Mutations in a nanobody against a Mycobacteroides DUF4333 protein

The target is a DUF4333 domain-containing protein from Mycobacteroides.

Target sequence: MAEIPKSQLESDLKQAIKAKTGTSMRTVECKGPLKGQIGFKQYCVATAETDGSSAGVEVTATSVKGDGIDYDIEFVPAS

Starting nanobody, numbered sequentially rather than by an antibody scheme: EVQLVESGGGLVQAGGSLRLSCVASGITIAGDTLAWYRQPPGNERDWVATILPFGTNYADSVKGRFTVSRDNAKNTLYLQMNSLEPEDTATYYCWDVDADIWGQGTLVTVSS

Structure prediction before any mutation:
């Protein structure tokens, strides 16, 4: 897969954050796609459903497959 | 009736491999977000891996050793576990995040 387009990445991250943390996100807004290049970083902002608080999300591509991209998620300070 | 049923757990020596299955009935898992969790004896449930429509992610402790996959024709989620360590000993659960349904678990014991 050459990349995950911005809108698909935003949709996947809402679910990935819920799966990893149990926390539902109201919105995820990414700066762009996740390119299928190992080490590529994309930056997003997630807003929690419960209290409207926001956190930065750093997404790093770790592996590229024909049907998707493995990636890491790290929460970072909003700045 | 909606169910997820895990299988494939057992006793294995360190360095060994197991493949867990999670078979869904009453729902279709294609397009859903699905996760594996594990609960070590006497401890809380920990996230292991997630499969999404466009990607996957893994806990640091299993990265490179475990692979999550699905077979939509069989309505089944898999966890391939390689290079098993005693710390991987746990009951493993699958979770359909979209449907909010958990399986009942399968026990994996890794001996040294």
């Amino acid at each position: 897969m050459a990349e995950i387009p911005k809108s698909q990445l935003e949709s996947d991250l809402k679910q990935a954050i819920k799966a990893k943390t149990g926390t539902s996100m109201r919105t995820v807004e990414c700066k762009g796609p996740l390119k299928g290049q190992i080490g590529f970083k994309q930056y997003c902002v997630a807003t929690a459903e419960t209290d409207g608080s926001s956190a930065g999300v750093e997404v790093t591509a770790t592996s590229v497959k024909g049907d998707g991209i493995d990636y890491d998620i790290e929460f970072v300070p909003a700045s | 009736e909606v169910q997820l049923v895990e299988s494939g757990g057992g006793l294995v020596q360190a360095g060994g491999s197991l493949r867990l299955s999670c078979v869904a009935s009453g729902i279709t898992i294609a397009g859903d977000t699905l996760a594996w969790y594990r609960q070590p004896p006497g401890n809380e449930r920990d996230w292991v891996a997630t499969i999404l429509p466009f990607g996957t992610n893994y806990a640091d402790s299993v990265k490179g050793r475990f692979t999550v996959s699905r077979d939509n024709a069989k309505n089944t989620l898999y966890l391939q576990m390689n290079s098993l360590e005693p710390e991987d000993t746990a009951t493993y659960y699958c979770w359909d995040v979209d449907a909010d349904i958990w399986g009942q678990g399968t026990l994996v014991t890794v001996s040294s």

Every structure and outcome here is a computed prediction, and none comes from a laboratory measurement.

The first candidate carries Pro53Tyr + Trp95Tyr. Binder Pro53 in CDR2 grazes target Asp12 and Asp67, while Trp95 in CDR3 rests against target Ala19. The pair ranks lower than the starting nanobody, which remains the working design. Tyr53 reaches target Gln8, but Tyr95 finds no lasting contact and binder Val97 loses target Ala19. The smaller ring may cover the target helix less well, though neither mutation is tested alone.

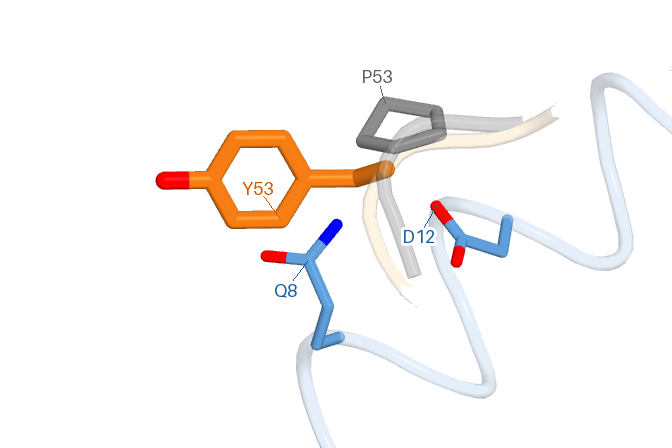
Pro53Tyr beside target Gln8 and Asp12, with the old side chain gray, the new one orange and target residues blue. Each close-up shows one of several predicted models, with close polar atoms joined by dashes; the text counts only contacts that most of the models share.

Phe54Val + Gly55Arg changes neighbors in CDR2. Phe54 lies against target Met1, Ile4, Gln8 and Asp12, and its backbone hydrogen-bonds to Asp12 and Ile69; Gly55 skims target Asp12, Ile69 and Tyr71. The modelled interface deteriorates sharply. Arg55 forms a salt bridge with target Asp12, but Val54 makes no stable contact and binder Leu52 leaves the helix. The new charge pair apparently cannot repay the lost packing.

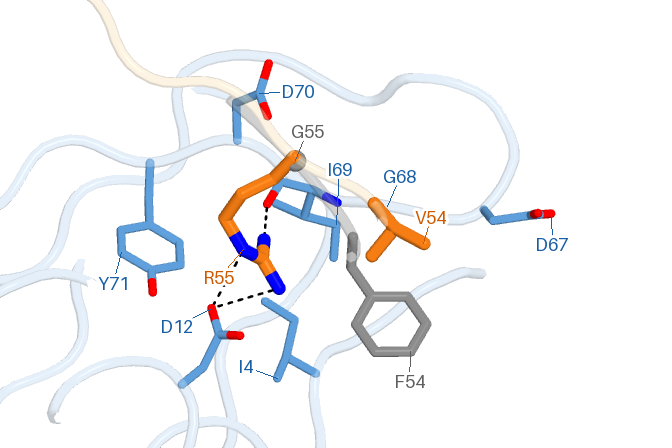
Phe54Val + Gly55Arg near target Ile4, Asp12, Ile69 and Tyr71, with the old binder laid onto the new pose.

Thr33Leu replaces a CDR1 residue that sits against target Gln15. It is predicted to impair binding severely. No reliable bound arrangement emerges, so crowding of the helix by the longer side chain is only a possible explanation.

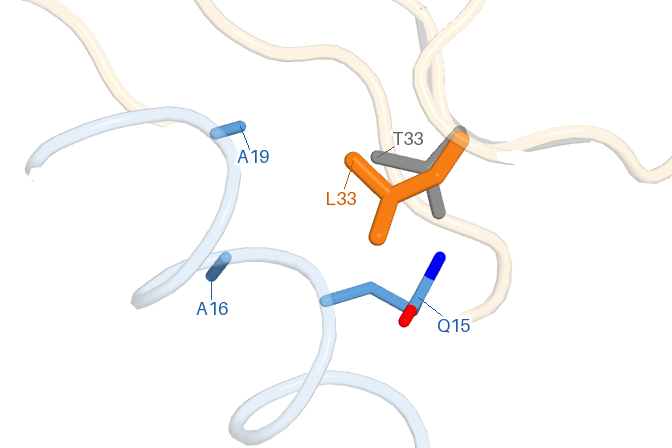
Thr33Leu laid onto the earlier design's pose, with target Gln15, Ala16 and Ala19.

Thr33Ser removes a methyl group from the same threonine beside target Gln15. The modelled interface improves, and this becomes the working design. Ser33 keeps that contact, and the backbone of binder Gly55 gains a hydrogen bond to target Asp12, although Phe54 loses target Met1. A smaller side chain that retains the hydroxyl may let the binder settle more comfortably.

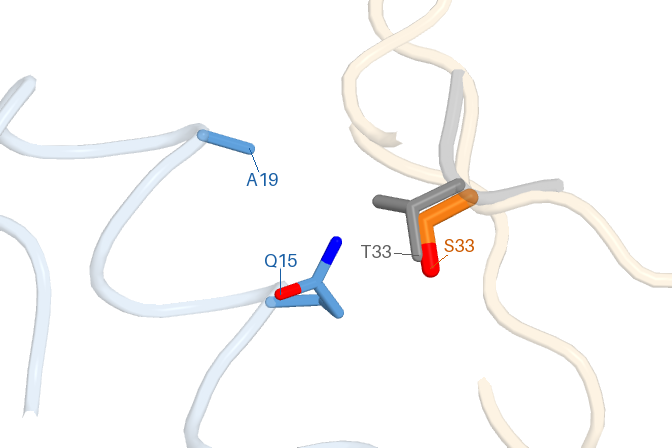
Thr33Ser with target Gln15 and Ala19.

In CDR3, Asp98Thr replaces a residue that hydrogen-bonds to target Gln15. This candidate ranks far lower. Thr98 hardly reaches its former partner, the binder shifts, and CDR2 loses backbone hydrogen bonds to target Asp12. The aspartate may therefore help orient the whole nanobody.

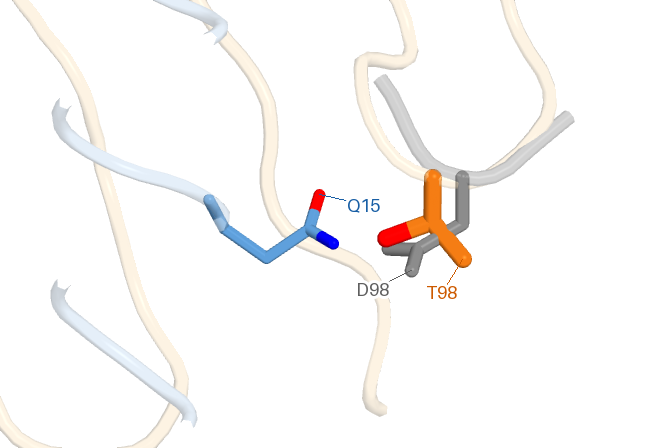
Asp98Thr with target Gln15.

Asp98Asn swaps the same partner of target Gln15 for a neutral residue of similar shape. Predicted binding is greatly impaired, and the binder cannot be placed with confidence. Since asparagine and threonine can both form hydrogen bonds, the carboxylate itself probably matters.

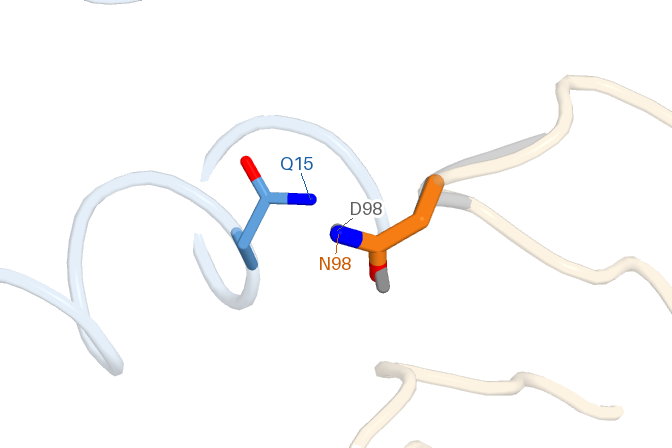
Asp98Asn laid onto the earlier design's pose, beside target Gln15.

Phe54Leu + Tyr58His alters CDR2, where Phe54 contacts target Ile4, Gln8 and Asp12, and Tyr58 only brushes target Asp70. The pair is predicted to improve binding, and both mutations join the working design. Leu54 fits against target Met1, Ile4 and Gln8 and makes a backbone hydrogen bond with Ile69. His58 hydrogen-bonds to target Asp70, and binder Asn57 to the backbone of target Tyr71. CDR2 seems better aligned with the target strand, though either mutation could be responsible.

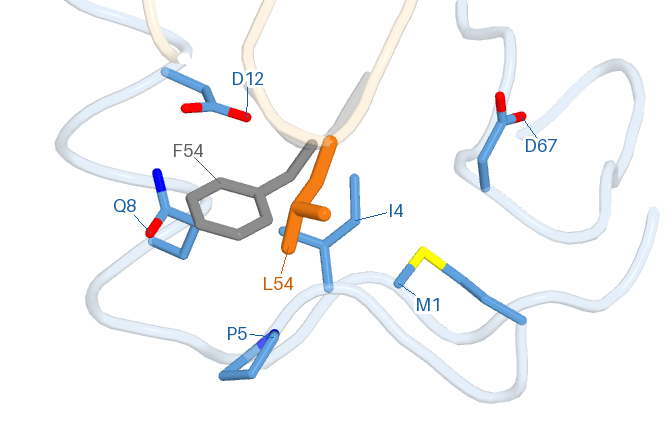
Phe54Leu among target Met1, Ile4, Gln8 and Asp12.

Leu52Gln puts an amide where a CDR2 leucine lies across target Asp12, Gln15 and Ala16. The candidate ranks far below the working design and yields no dependable complex. A polar group is plausibly costly to bury against this stretch of helix.

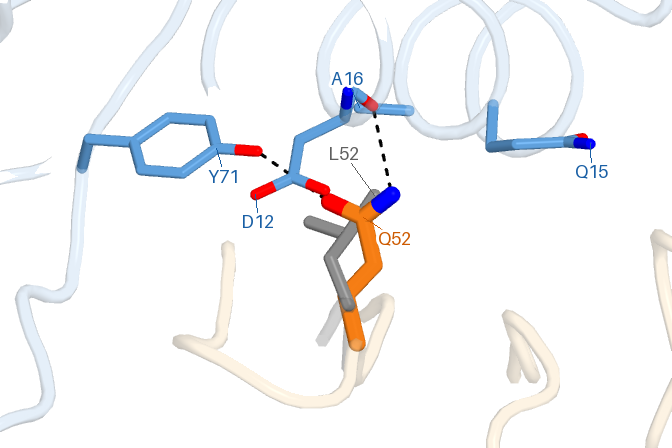
Leu52Gln with target Asp12, Gln15, Ala16 and Tyr71.

Thr56Trp + Asn57Lys changes the CDR2 segment along the target strand. Thr56 pairs its backbone with target Ile69 and Tyr71 and hydrogen-bonds to Asp70; Asn57 bonds to the backbone of target Tyr71 and touches Ile73. Together the mutations are predicted to impair binding heavily. The binder's position becomes uncertain, perhaps because the added bulk or charge disturbs strand pairing.

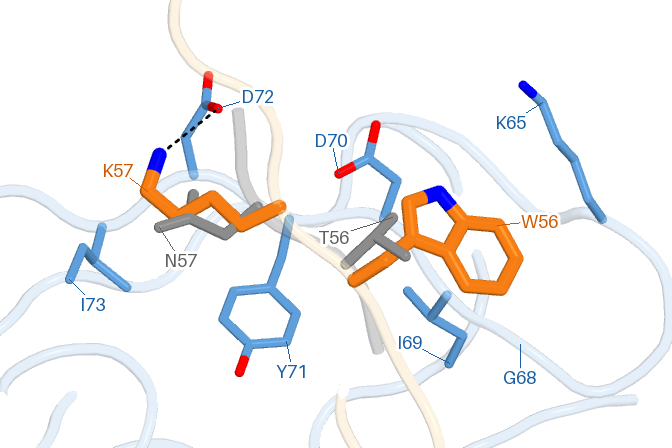
Thr56Trp + Asn57Lys along target Ile69, Asp70, Tyr71 and Ile73.

Gly55Leu adds a side chain where CDR2 lightly meets target Asp12, Ile69 and Tyr71. The modelled interface deteriorates greatly. Leu55 contacts target Ile4, Asp12 and Tyr71, but binder Thr56 and His58 lose their hydrogen bonds to target Asp70. Filling this space seems to push the adjoining segment out of alignment.

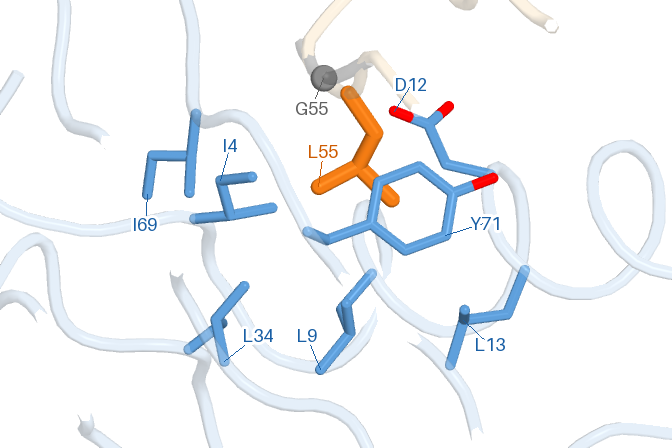
Gly55Leu among target Ile4, Asp12, Ile69 and Tyr71.

Val97Gln lengthens a CDR3 residue that leans on target Lys18 and Ala19. It ranks much lower. Gln97 hydrogen-bonds to target Gln15, while binder Trp95 loses target Lys18 and Leu54 loses target Met1. The new bonds may not cover the cost of stripping water from the amide and disturbing other packing.

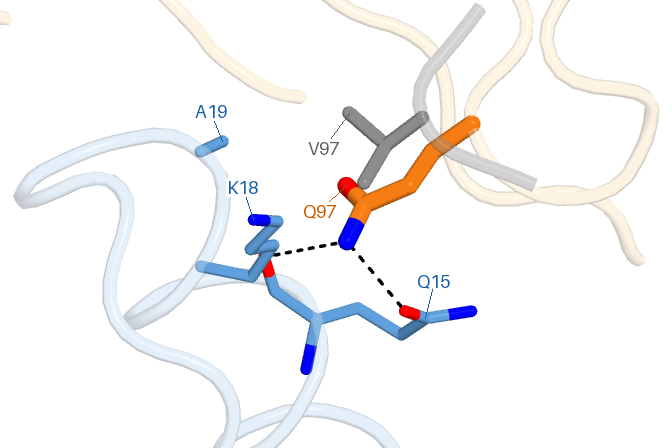
Val97Gln with target Gln15, Lys18 and Ala19.

Leu52Ile + Gly55Val changes the leucine on target Asp12, Gln15 and Ala16, along with the glycine near target Ile69 and Tyr71. Predicted binding is badly impaired, with no trustworthy complex to inspect. Both new side chains branch close to the backbone, which may be awkward in a tightly fitted CDR2.

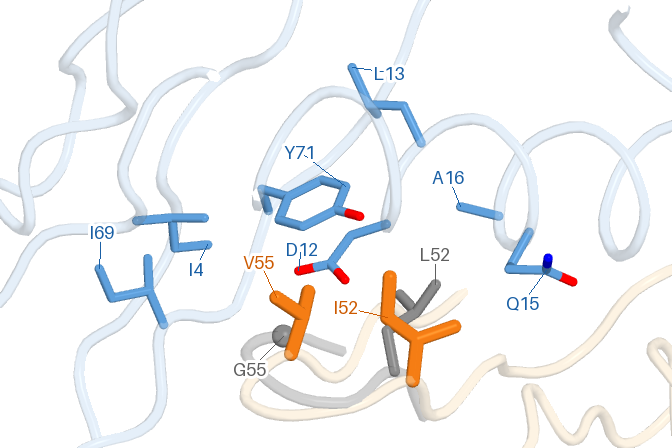
Leu52Ile + Gly55Val with target Asp12, Gln15, Ala16, Ile69 and Tyr71.

Asn57Ser + His58Ser shortens residues that hydrogen-bond to target Tyr71 and Asp70, respectively. The ranking is essentially unchanged, and the working design stays as it is. Ser57 keeps the bond to the target backbone, whereas Ser58 merely grazes target Asp72. This suggests that the histidine's hydrogen bond is dispensable.

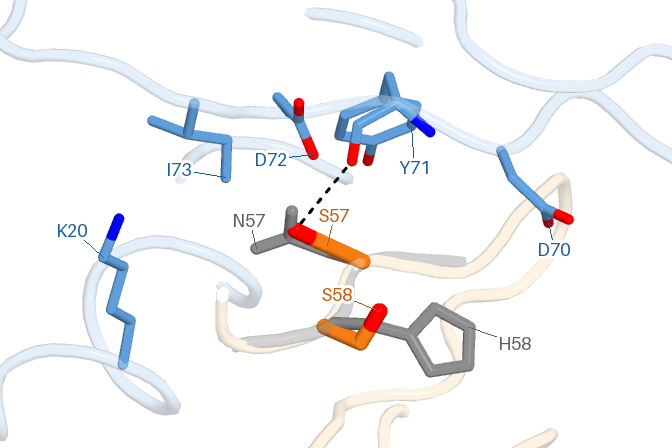
Asn57Ser + His58Ser beside target Asp70, Tyr71, Asp72 and Ile73.

Asn57Val puts a nonpolar residue in place of the asparagine that bonds to target Tyr71 and touches Ile73. It ranks higher and enters the working design. Val57 nestles against both residues, and binder Thr56 engages target Asp70 more fully while losing its bond to Ile69. Binder His58 also gives up its hydrogen bond. Valine probably suits the hydrophobic neighbors, and its preference for extended backbones may help.

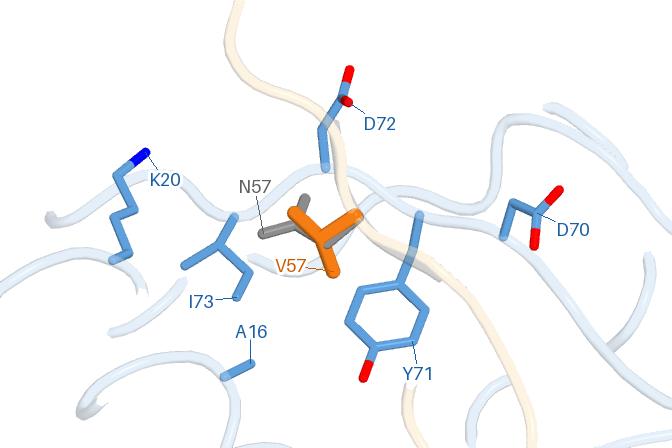
Asn57Val with target Asp70, Tyr71 and Ile73.

Val97Leu enlarges the CDR3 valine, now only in glancing contact with target Gln15, Lys18 and Ala19. Predicted binding stays about level, so valine is retained. Leu97 presses against target Gln15 and Ala19, while binder Pro53 loses target Asp12. Set beside the glutamine result, this suggests that extra size is tolerated here if it is nonpolar.

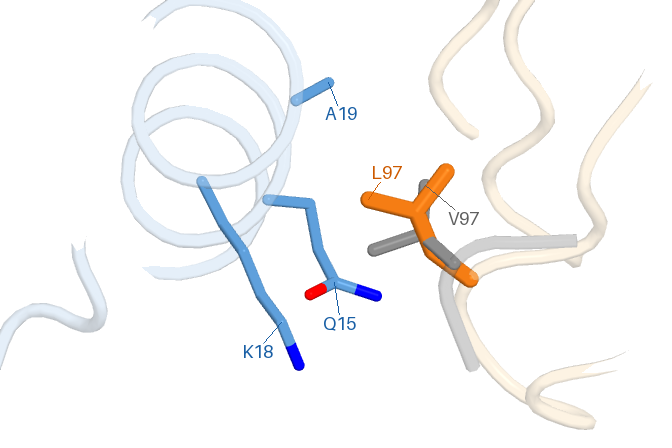
Val97Leu with target Gln15, Lys18 and Ala19.

Thr50Ile + Leu54Ile changes CDR2 where Thr50 touches target Ala19 and Leu54 covers target Met1, Ile4 and Gln8. The modelled interface deteriorates steeply. Ile50 spreads onto target Ala16 and Lys20, and Ile54 keeps the packing but loses the backbone bond to target Ile69. Branching near the backbone may be unfavorable at position 54, as with valine earlier, but crowding at position 50 is also possible.

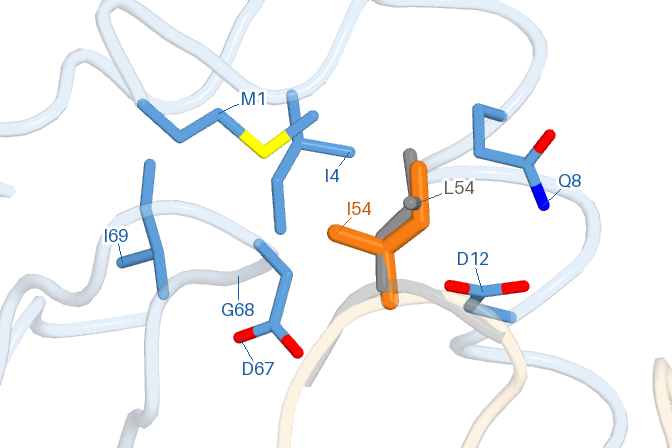
Leu54Ile with target Met1, Ile4, Gln8, Asp12 and Ile69.

Ser33Gly + Gly55Glu removes the CDR1 side chain touching target Gln15 and adds an acid where CDR2 skirts target Ile69 and Asp70. The candidate ranks far lower, and its placement is unresolved. Glutamate could be repelled by target Asp12 and Asp70, although losing the serine may also contribute.

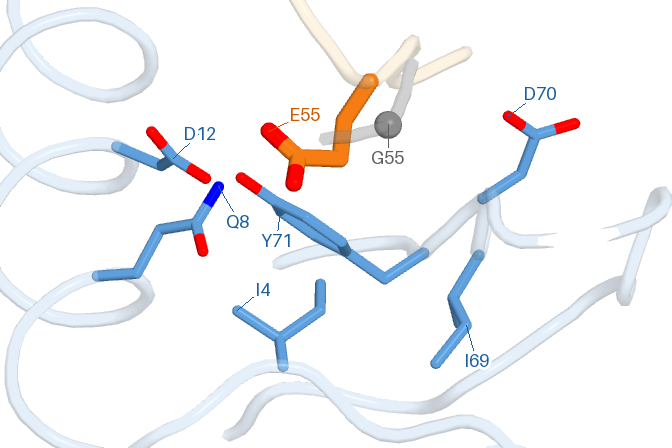
Gly55Glu near target Asp12, Ile69, Asp70 and Tyr71.

The best design overall carries Thr33Ser + Phe54Leu + Asn57Val + Tyr58His. It ranks far higher than the starting nanobody, and its interface is predicted with confidence.

Final sequence: EVQLVESGGGLVQAGGSLRLSCVASGITIAGDSLAWYRQPPGNERDWVATILPLGTVHADSVKGRFTVSRDNAKNTLYLQMNSLEPEDTATYYCWDVDADIWGQGTLVTVSS

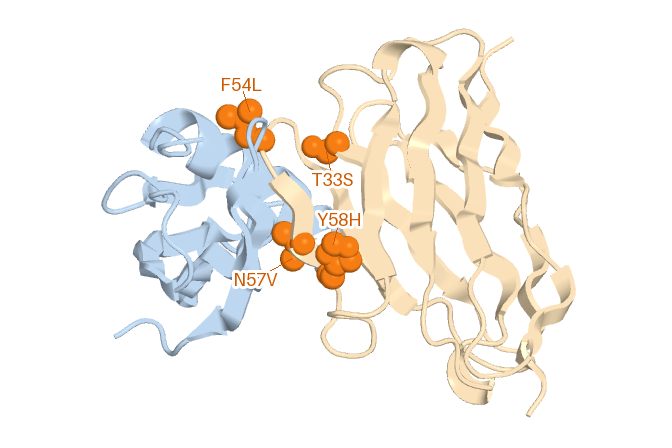
The whole final complex, with the target pale blue, the binder pale orange and side chains that differ from the start as orange spheres.

The predictions favor a binder that pairs CDR2 with the target strand from Ile69 to Ile73 while covering the helix from Gln8 to Lys20. Along the strand, they favor binder Leu54 against the target's N-terminal patch, Gly55 left without a side chain, Thr56 hydrogen-bonded to target Asp70, and a compact hydrophobic Val57 against target Tyr71 and Ile73. Binder position 58 appears more permissive.

Along the helix, they favor a small Ser33, a nonpolar Leu52, valine or leucine at 97, and the carboxylate of Asp98 facing target Gln15. Binder Thr50, Pro53 and Trp95 are reasonable to keep, though they, like Thr56, are changed only in pairs. The binder's framework adds untested contacts, with Tyr37 and Trp47 on the helix and Lys63 in a salt bridge with target Asp72.

The predictions argue against bulk at binder positions 33 and 55, glutamine at 52 or 97, a neutral residue at 98 and, less certainly, valine or isoleucine at 54. They give little reward for extra contacts that unsettle the fit of CDR2.